# A minibinder on the helix-and-loop face of a DUF6966 protein

The surface this binder covers consists of helices and an intervening loop, with a small hydrophobic patch set among polar and charged side chains. It belongs to a DUF6966 domain-containing protein from Enterobacterales, and the sequence may represent just one domain.

Target sequence: MKSNIKVLLNKIIELLISCNESVWSKKLMYFREHLDSDYDHALSGIRSIFGGAGSFNDLILQNNGKMLREENNALNKLQDELYSLAKAENSTRNI

Starting binder, 63 residues: MKEKYEKILKNFFEIDDPEIFAKILEVLMILGKFAKNEKEFNAAIIFAMRVYKRLRREKKYGQ

The predicted pose of the binder on its target:
């Protein structure tokens, strides 16, 4: 579970950096760094970014005001996977 | 100019669900109608993508 989350974070971070999304890439790097040292804190942080307006769910990758096509489609898929893993891991750890 | 917007959606959005496609098409047609320039039209596309992401997640995980 943790290794799958790391793989997803790495893929998302690479995509965000390639699109100059430094705010979100830095936030995800923080969570990646803490997966080994404080797993529950990192998971809580990951789950929290999927809430509400202005959250990670609202991020649209763009260049000079124009939406990026392939990058946003890739981001949507990776976000779904990360959300699903973070939600499933929460259920497992509440025992 | 429904056909214009349908082409835009097919080129920019990977939407499998015909119900979601119809809803996003309606959003884009409404916002595109009021767009006065290229900047406003690009903003309409971005907004439509945001609506799509919310609908898709709601359908996949909220039901």
């Amino acid at each position: 579970m943790k290794s799958n989350i790391k793989v997803l974070l790495n893929k998302i971070i690479e995509l965000l950096i390639s699109c100059n999304e430094s705010v979100w890439s830095k936030k995800l790097m923080y969570f990646r760094e803490h997966l080994d040292s404080d797993y529950d804190h990192a998971l809580s942080g990951i789950r929290s970014i999927f809430g509400g307006a202005g959250s990670f769910n609202d991020l649209i990758l763009q260049n000079n005001g124009k939406m990026l096509r392939e990058e946003n489609n890739a981001l949507n898929k990776l976000q779904d996977e990360l959300y699903s893993l973070a939600k499933a891991e929460n259920s497992t750890r509440n025992i | 100019m429904k056909e214009k917007y349908e082409k835009i959606l097919k080129n920019f959005f990977e939407i499998d669900d015909p119900e979601i496609f119809a809803k996003i098409l309606e959003v884009l047609m409404i916002l595109g109608k009021f767009a006065k320039n290229e900047k406003e039209f690009n903003a309409a596309i971005i907004f439509a993508m945001r609506v799509y992401k919310r609908l898709r997640r709601e359908k996949k995980y909220g039901q």

The binder's helix 3 runs across the target's loop residues Ile60 and Met67 toward Asp80 and Tyr83. Its helix 1 and the following loop lie beside target Arg69, Asn73 and Lys77. All structures and binding effects described here are computed, and none has been measured. Each trial makes one or more replacements in the parent, the best design up to that point.

## The binder's loop and the polar contacts of helix 3

The first trial is F13T, in the binder's loop, where Phe13 only grazes target Met67 and Asn73. Set against the parent, the variant is indistinguishable in predicted binding. Thr13 brushes target Arg69, while binder Glu14 loses its contacts with target Asn73 and Lys77, and binder Ile45 its contact with Met67. Those contacts appear dispensable here, and the parent stays.

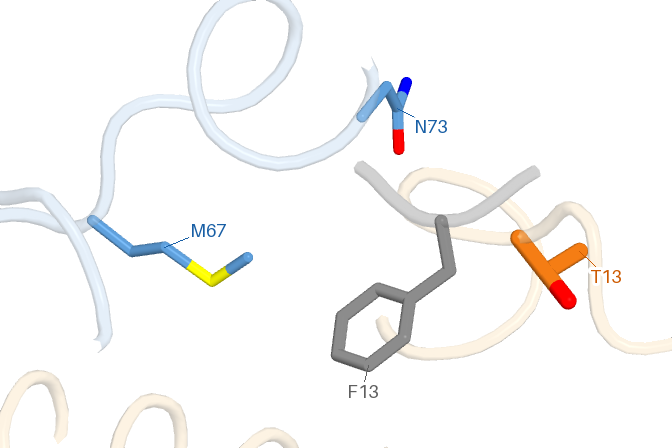
F13T beside target Met67 and Asn73, with the old side chain in gray, the new one in orange and target residues in blue. Only one of the repeated predictions is pictured each time, with dashes for its possible hydrogen bonds; the text goes by what most predictions agree on, which may be fewer bonds.

E38Q removes a charge from helix 3, where binder Glu38 makes only glancing contact with target Lys66. Predicted binding remains comparable, so the parent is kept. Gln38 has no persistent partner, and there was probably little interaction to lose.

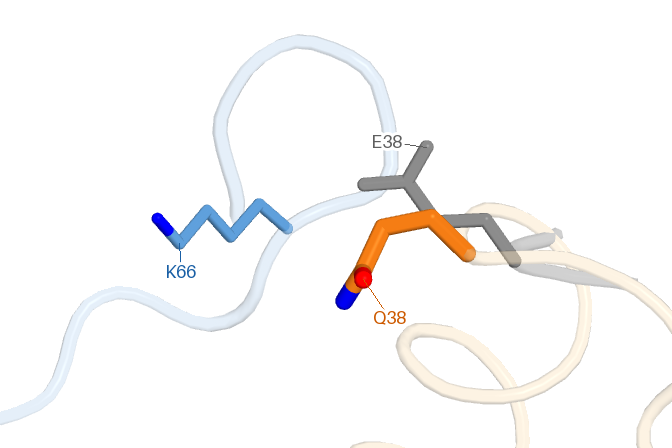
E38Q with target Lys66.

K60L replaces binder Lys60, which forms a salt bridge with target Asp80 near the end of helix 3. The variant is predicted to bind about as well and is not adopted. Leu60 merely skims Asp80, and binder Phe12 comes off target Arg69. The bridge may be worth little because exposed ion pairs compete with water, and because binder Arg56 also pairs with Asp80 in the parent.

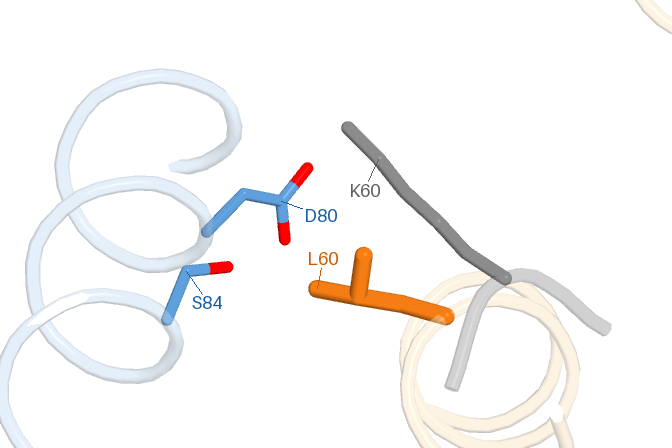
K60L with target Asp80 and Ser84.

K53Y changes a well-connected residue: binder Lys53 hydrogen-bonds to the target's Leu59 backbone and to Asn76 and Gln79, and also rests against Asn76. The replacement is a predicted loss for binding and is dropped. No reliable bound arrangement emerges, so there are no new contacts to read. A rigid ring with one hydroxyl is plausibly a poor substitute for a flexible chain that can donate to several acceptors.

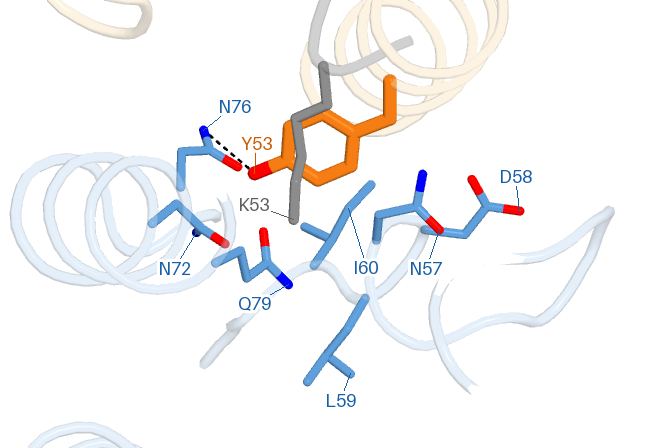
K53Y amid target Asn57, Asp58, Leu59, Ile60, Asn72, Asn76 and Gln79.

## Around target Arg69 and Tyr83

The next trial combines N11Y and Y61W. In helix 1, binder Asn11 uses its backbone to hydrogen-bond to target Arg69; in helix 3, binder Tyr61 lies against target Asp80 and Tyr83 and bonds to the Asp80 backbone. The pair outperforms the parent in the prediction and becomes the new parent. Tyr11 lies against Arg69, Trp61 keeps the packing without the hydrogen bond, and binder Arg57 gains contact with target Phe50. Aromatic faces suit both arginine and tyrosine neighbors, so either replacement could be responsible.

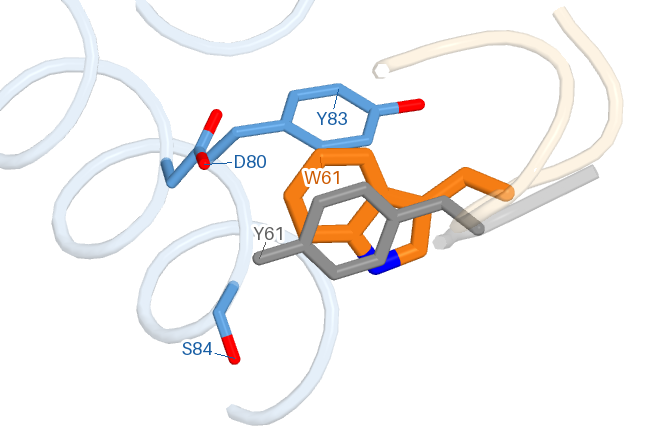
Y61W with target Asp80, Tyr83 and Ser84.

Y11F and K60Y together alter binder Tyr11, against target Arg69, and binder Lys60, paired with target Asp80. Compared with the parent, predicted binding is inferior, and neither is kept. Phe11 still meets Arg69, but Tyr60 finds no lasting partner. Target Phe50 trades binder Arg57 for Trp61, and binder Lys53 gains a bond to the target's Asn57 backbone. Since K60L was tolerated earlier, the missing salt bridge is an incomplete explanation; the lost hydroxyl at 11 or the ring at 60 may matter.

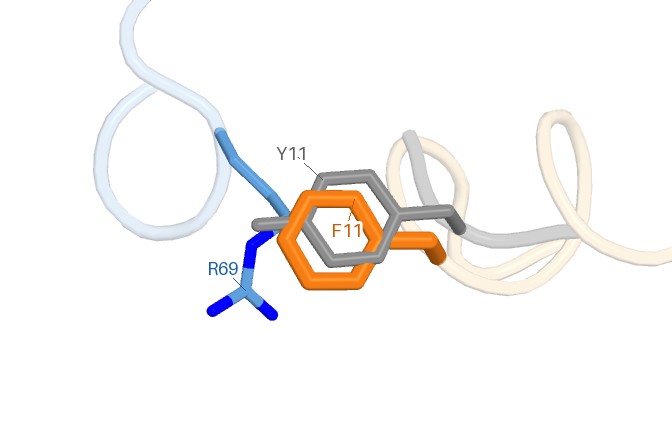
Y11F with target Arg69.

Y11E, on its own, exchanges the binder ring that rests on target Arg69 for an acid. Predicted binding deteriorates, and Tyr11 stays. One might expect a salt bridge, but Glu11 bonds to Arg69 only through its backbone, and binder Phe12 loses the backbone hydrogen bond it makes to target Asn73 in the parent. Tyrosine's packing seems to be worth more here than an opposite charge.

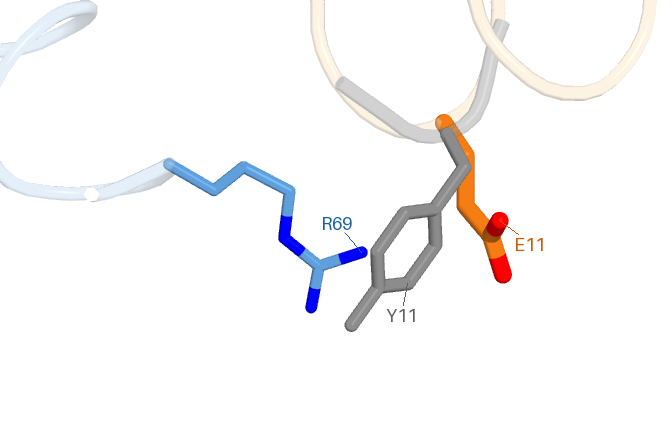
Y11E with target Arg69.

## The Ile60 and Met67 patch and its borders

M49I changes binder Met49, which sits in helix 3 against target Ile60 and Met67. The variant is predicted to bind much worse and is discarded. Ile49 still touches both residues, but three binder contacts disappear: Phe12 with target Asn73, Ile45 with Met67, and Arg57 with Phe50. Binder Lys53 gains a bond to the target's Asn57 backbone. I suspect shape: isoleucine branches close to the backbone and may seat the helix differently from slender, flexible methionine.

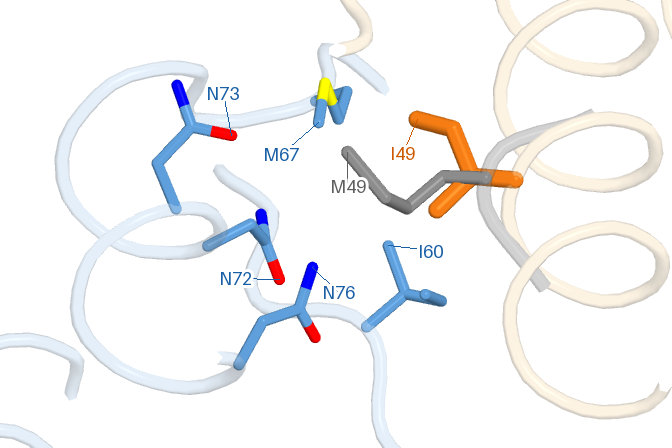
M49I with target Ile60, Met67, Asn72, Asn73 and Asn76.

Y11E returns alongside F12L. Binder Tyr11 rests on target Arg69, while Phe12 covers Met67 and Arg69 and bonds through its backbone to Asn73. The combination is a predicted loss, so the parent stands. Glu11 again makes just a backbone bond, and Leu12 scarcely reaches Met67 or Arg69. Leucine may be too small, but Y11E is unfavorable by itself, so the cost of F12L is unresolved.

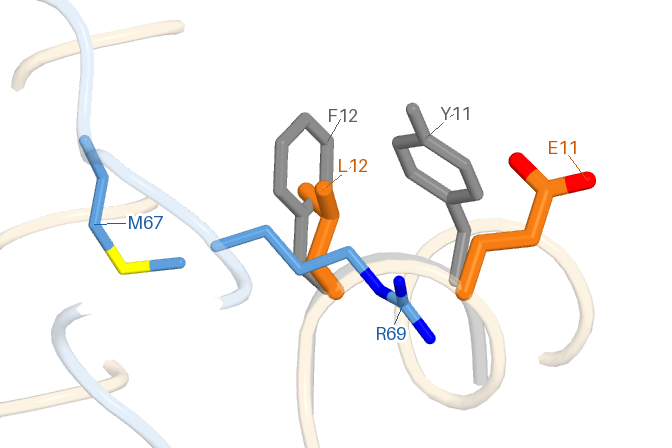
F12L and Y11E with target Met67 and Arg69.

E14L and R50P are tried together. Binder Glu14, in the loop, contacts and bonds to target Asn73 and pairs with Lys77; binder Arg50, in helix 3, lies on target Asp58 and Ile60 and bonds to the Asp58 backbone. The variant falls far below the parent in predicted binding and is dropped. It has no trustworthy bound structure. Proline within a helix is the natural suspect, since it lacks the backbone NH, though E14L also removes a charge and the two effects cannot be separated.

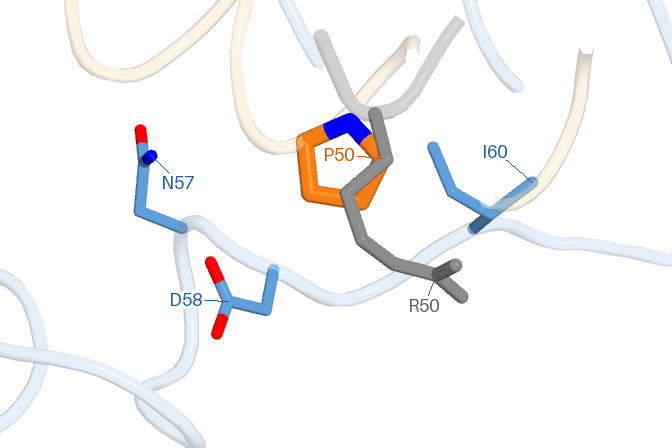
R50P with target Asn57, Asp58 and Ile60.

Y11E is next paired with I46F, changing binder Tyr11 on target Arg69 and binder Ile46 on target Ile60, Gln62 and Met67. Against the parent, modelled binding is inferior, and both are left behind. Glu11 bonds through its backbone as before. Phe46 extends the packing to target Gly65 and Lys66, and binder Asn42 bonds to the Gly65 backbone, but binder Phe12 loses Met67, Arg69 and Asn73. The larger ring may displace helix 1, although Y11E alone could account for the outcome.

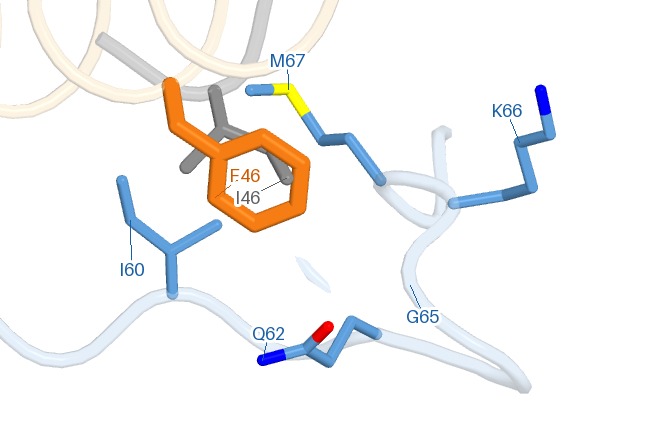
I46F with target Ile60, Gln62, Gly65, Lys66 and Met67.

## The end of helix 3 and the helix 1 flank

R57E reverses the charge of binder Arg57, which lies against target Phe50, Asn57 and Tyr83 and hydrogen-bonds to Asn57. Predicted binding weakens, and the parent is retained. Glu57 preserves both interactions with Asn57 but meets neither aromatic ring. That lost packing is the likely cost, perhaps compounded by an acid near target Asp80.

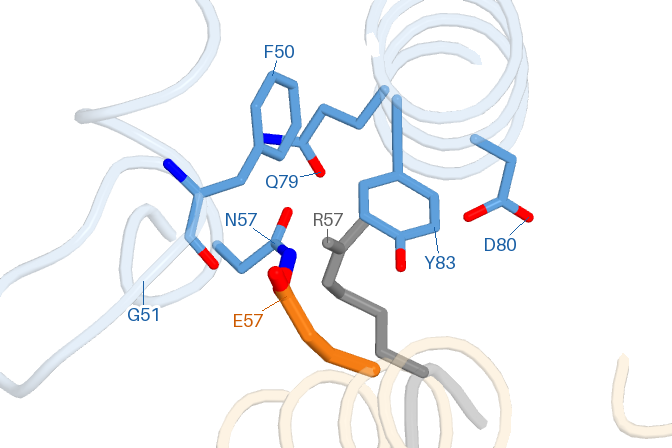
R57E with target Phe50, Gly51, Asn57, Gln79, Asp80 and Tyr83.

Y11W and R56Y replace binder Tyr11, on target Arg69, and binder Arg56, which pairs with target Asp80 and bonds to the Asn76 backbone. This variant is expected to bind worse and is not kept. Trp11 has no stable contact, while Tyr56 touches and hydrogen-bonds to Asp80 without the charge. Binder Glu14 loses packing on target Asn73 and its bridge to Lys77, and binder Arg50 leaves Ile60. New contacts from binder Phe13, Lys53 and Arg54 apparently fail to compensate. Either replacement could be at fault.

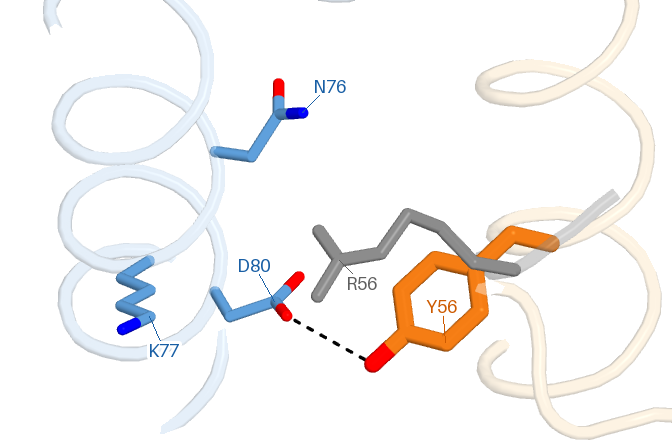
R56Y with target Asn76, Lys77 and Asp80.

F13H revisits binder Phe13, which in this parent only brushes target Asn73. It is a predicted loss for binding, so Phe13 stays. His13 grazes target Arg69 and binder Tyr11 picks up Met67, but binder Phe12 loses its contacts with Met67, Arg69 and Asn73. Threonine was tolerated in the earlier parent, so polarity alone is an unlikely cause; histidine may specifically unsettle its neighbor Phe12.

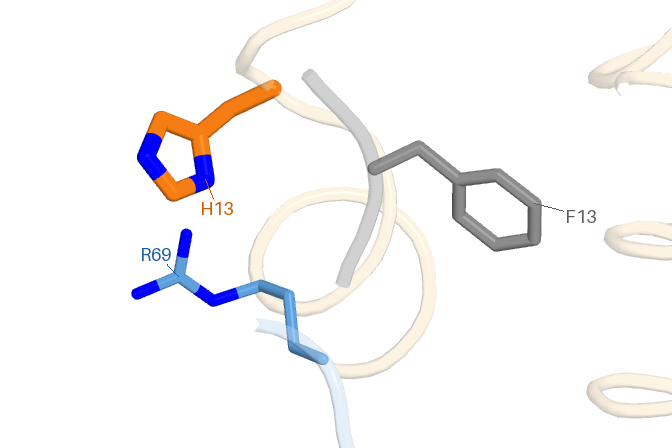
F13H with target Arg69, the old binder laid onto the new pose.

R57F again replaces binder Arg57, with its packing on target Phe50, Asn57 and Tyr83 and its hydrogen bond to Asn57. The variant outperforms the parent in predicted binding and takes its place. Phe57 keeps all that packing without the hydrogen bond, and the backbone of binder Lys53 now bonds to target Asn57. Glutamate kept the bond and lost the rings, whereas phenylalanine does the reverse, which suggests that covering the aromatic pair is what counts.

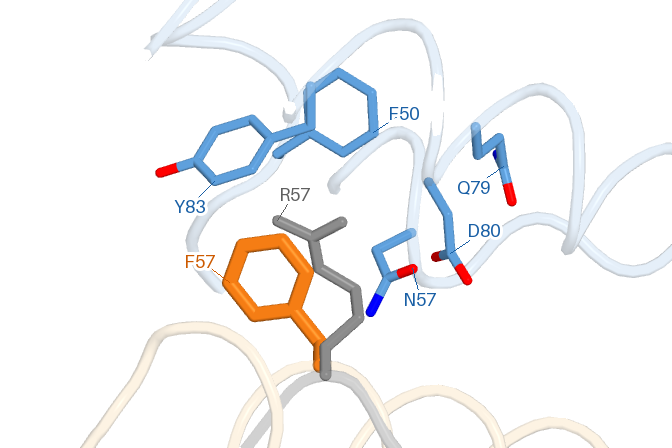
R57F with target Phe50, Asn57, Gln79, Asp80 and Tyr83.

K53R lengthens binder Lys53, which now rests on target Asn57 and Asn76 and has hydrogen bonds with Asn57, the Leu59 backbone, Asn76 and Gln79. Set against the parent, it is indistinguishable in predicted binding, and lysine is retained. Arg53 keeps the bonds to Leu59 and Asn76, adds one to target Asn72 in place of those to Asn57 and Gln79, and lies against Asn57 and Leu75. Unlike tyrosine, it is a flexible, positive donor, which may be what this polar site needs.

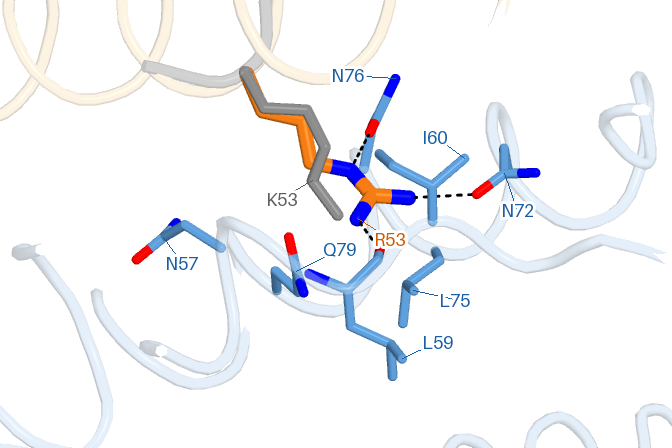
K53R with target Asn57, Leu59, Ile60, Asn72, Leu75, Asn76 and Gln79.

L9V shortens binder Leu9, a helix 1 residue with no persistent target contact. Predicted binding improves, and the replacement is carried forward. Val9 has no such contact either. Elsewhere, binder Met49 reaches target Asn72, binder Gln63 bonds to Tyr83, and binder Lys53 gains packing on Ile60 while losing its Leu59 bond. Direct contacts do not explain the gain; the binder's own helices may settle differently.

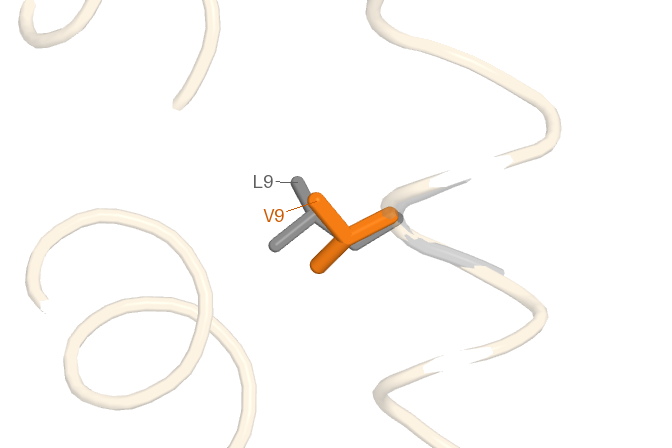
L9V, with no target residue close enough to be drawn.

## The interface as a whole

The best design carries L9V, N11Y, R57F and Y61W. It is predicted to bind far better than the starting binder, with a confidently modelled interface.

Best design: MKEKYEKIVKYFFEIDDPEIFAKILEVLMILGKFAKNEKEFNAAIIFAMRVYKRLRFEKKWGQ

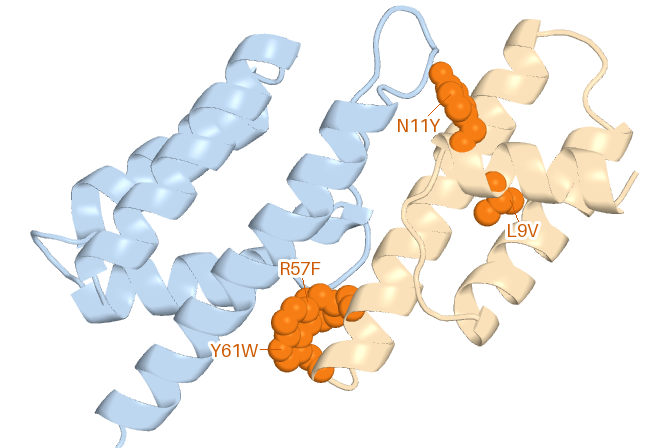
The final complex, with the target in pale blue, the binder in pale orange and side chains that differ from the start as orange spheres.

The predictions favor a hydrophobic center on target Ile60 and Met67, covered by binder Met49 with help from Phe12, Ile45 and Ile46. Methionine is strongly preferred to isoleucine at 49. On one side, binder Phe57 covers target Phe50 and Tyr83, supported by Trp61; on the other, Tyr11 lies against target Arg69. The merits of Trp61 and Tyr11 over the starting residues are established only as a pair. Binder position 53 suits lysine or arginine among the target's polar groups, and valine is favored over leucine at 9, apparently indirectly.

Binder Arg50 and Arg56 are sensible to preserve beside target Asp58 and Asp80, though neither was replaced alone, while the charges at 38 and 60 look negotiable. The predictions argue against glutamate at binder positions 11 or 57, tyrosine at 53, histidine at 13 and, probably, proline within helix 3.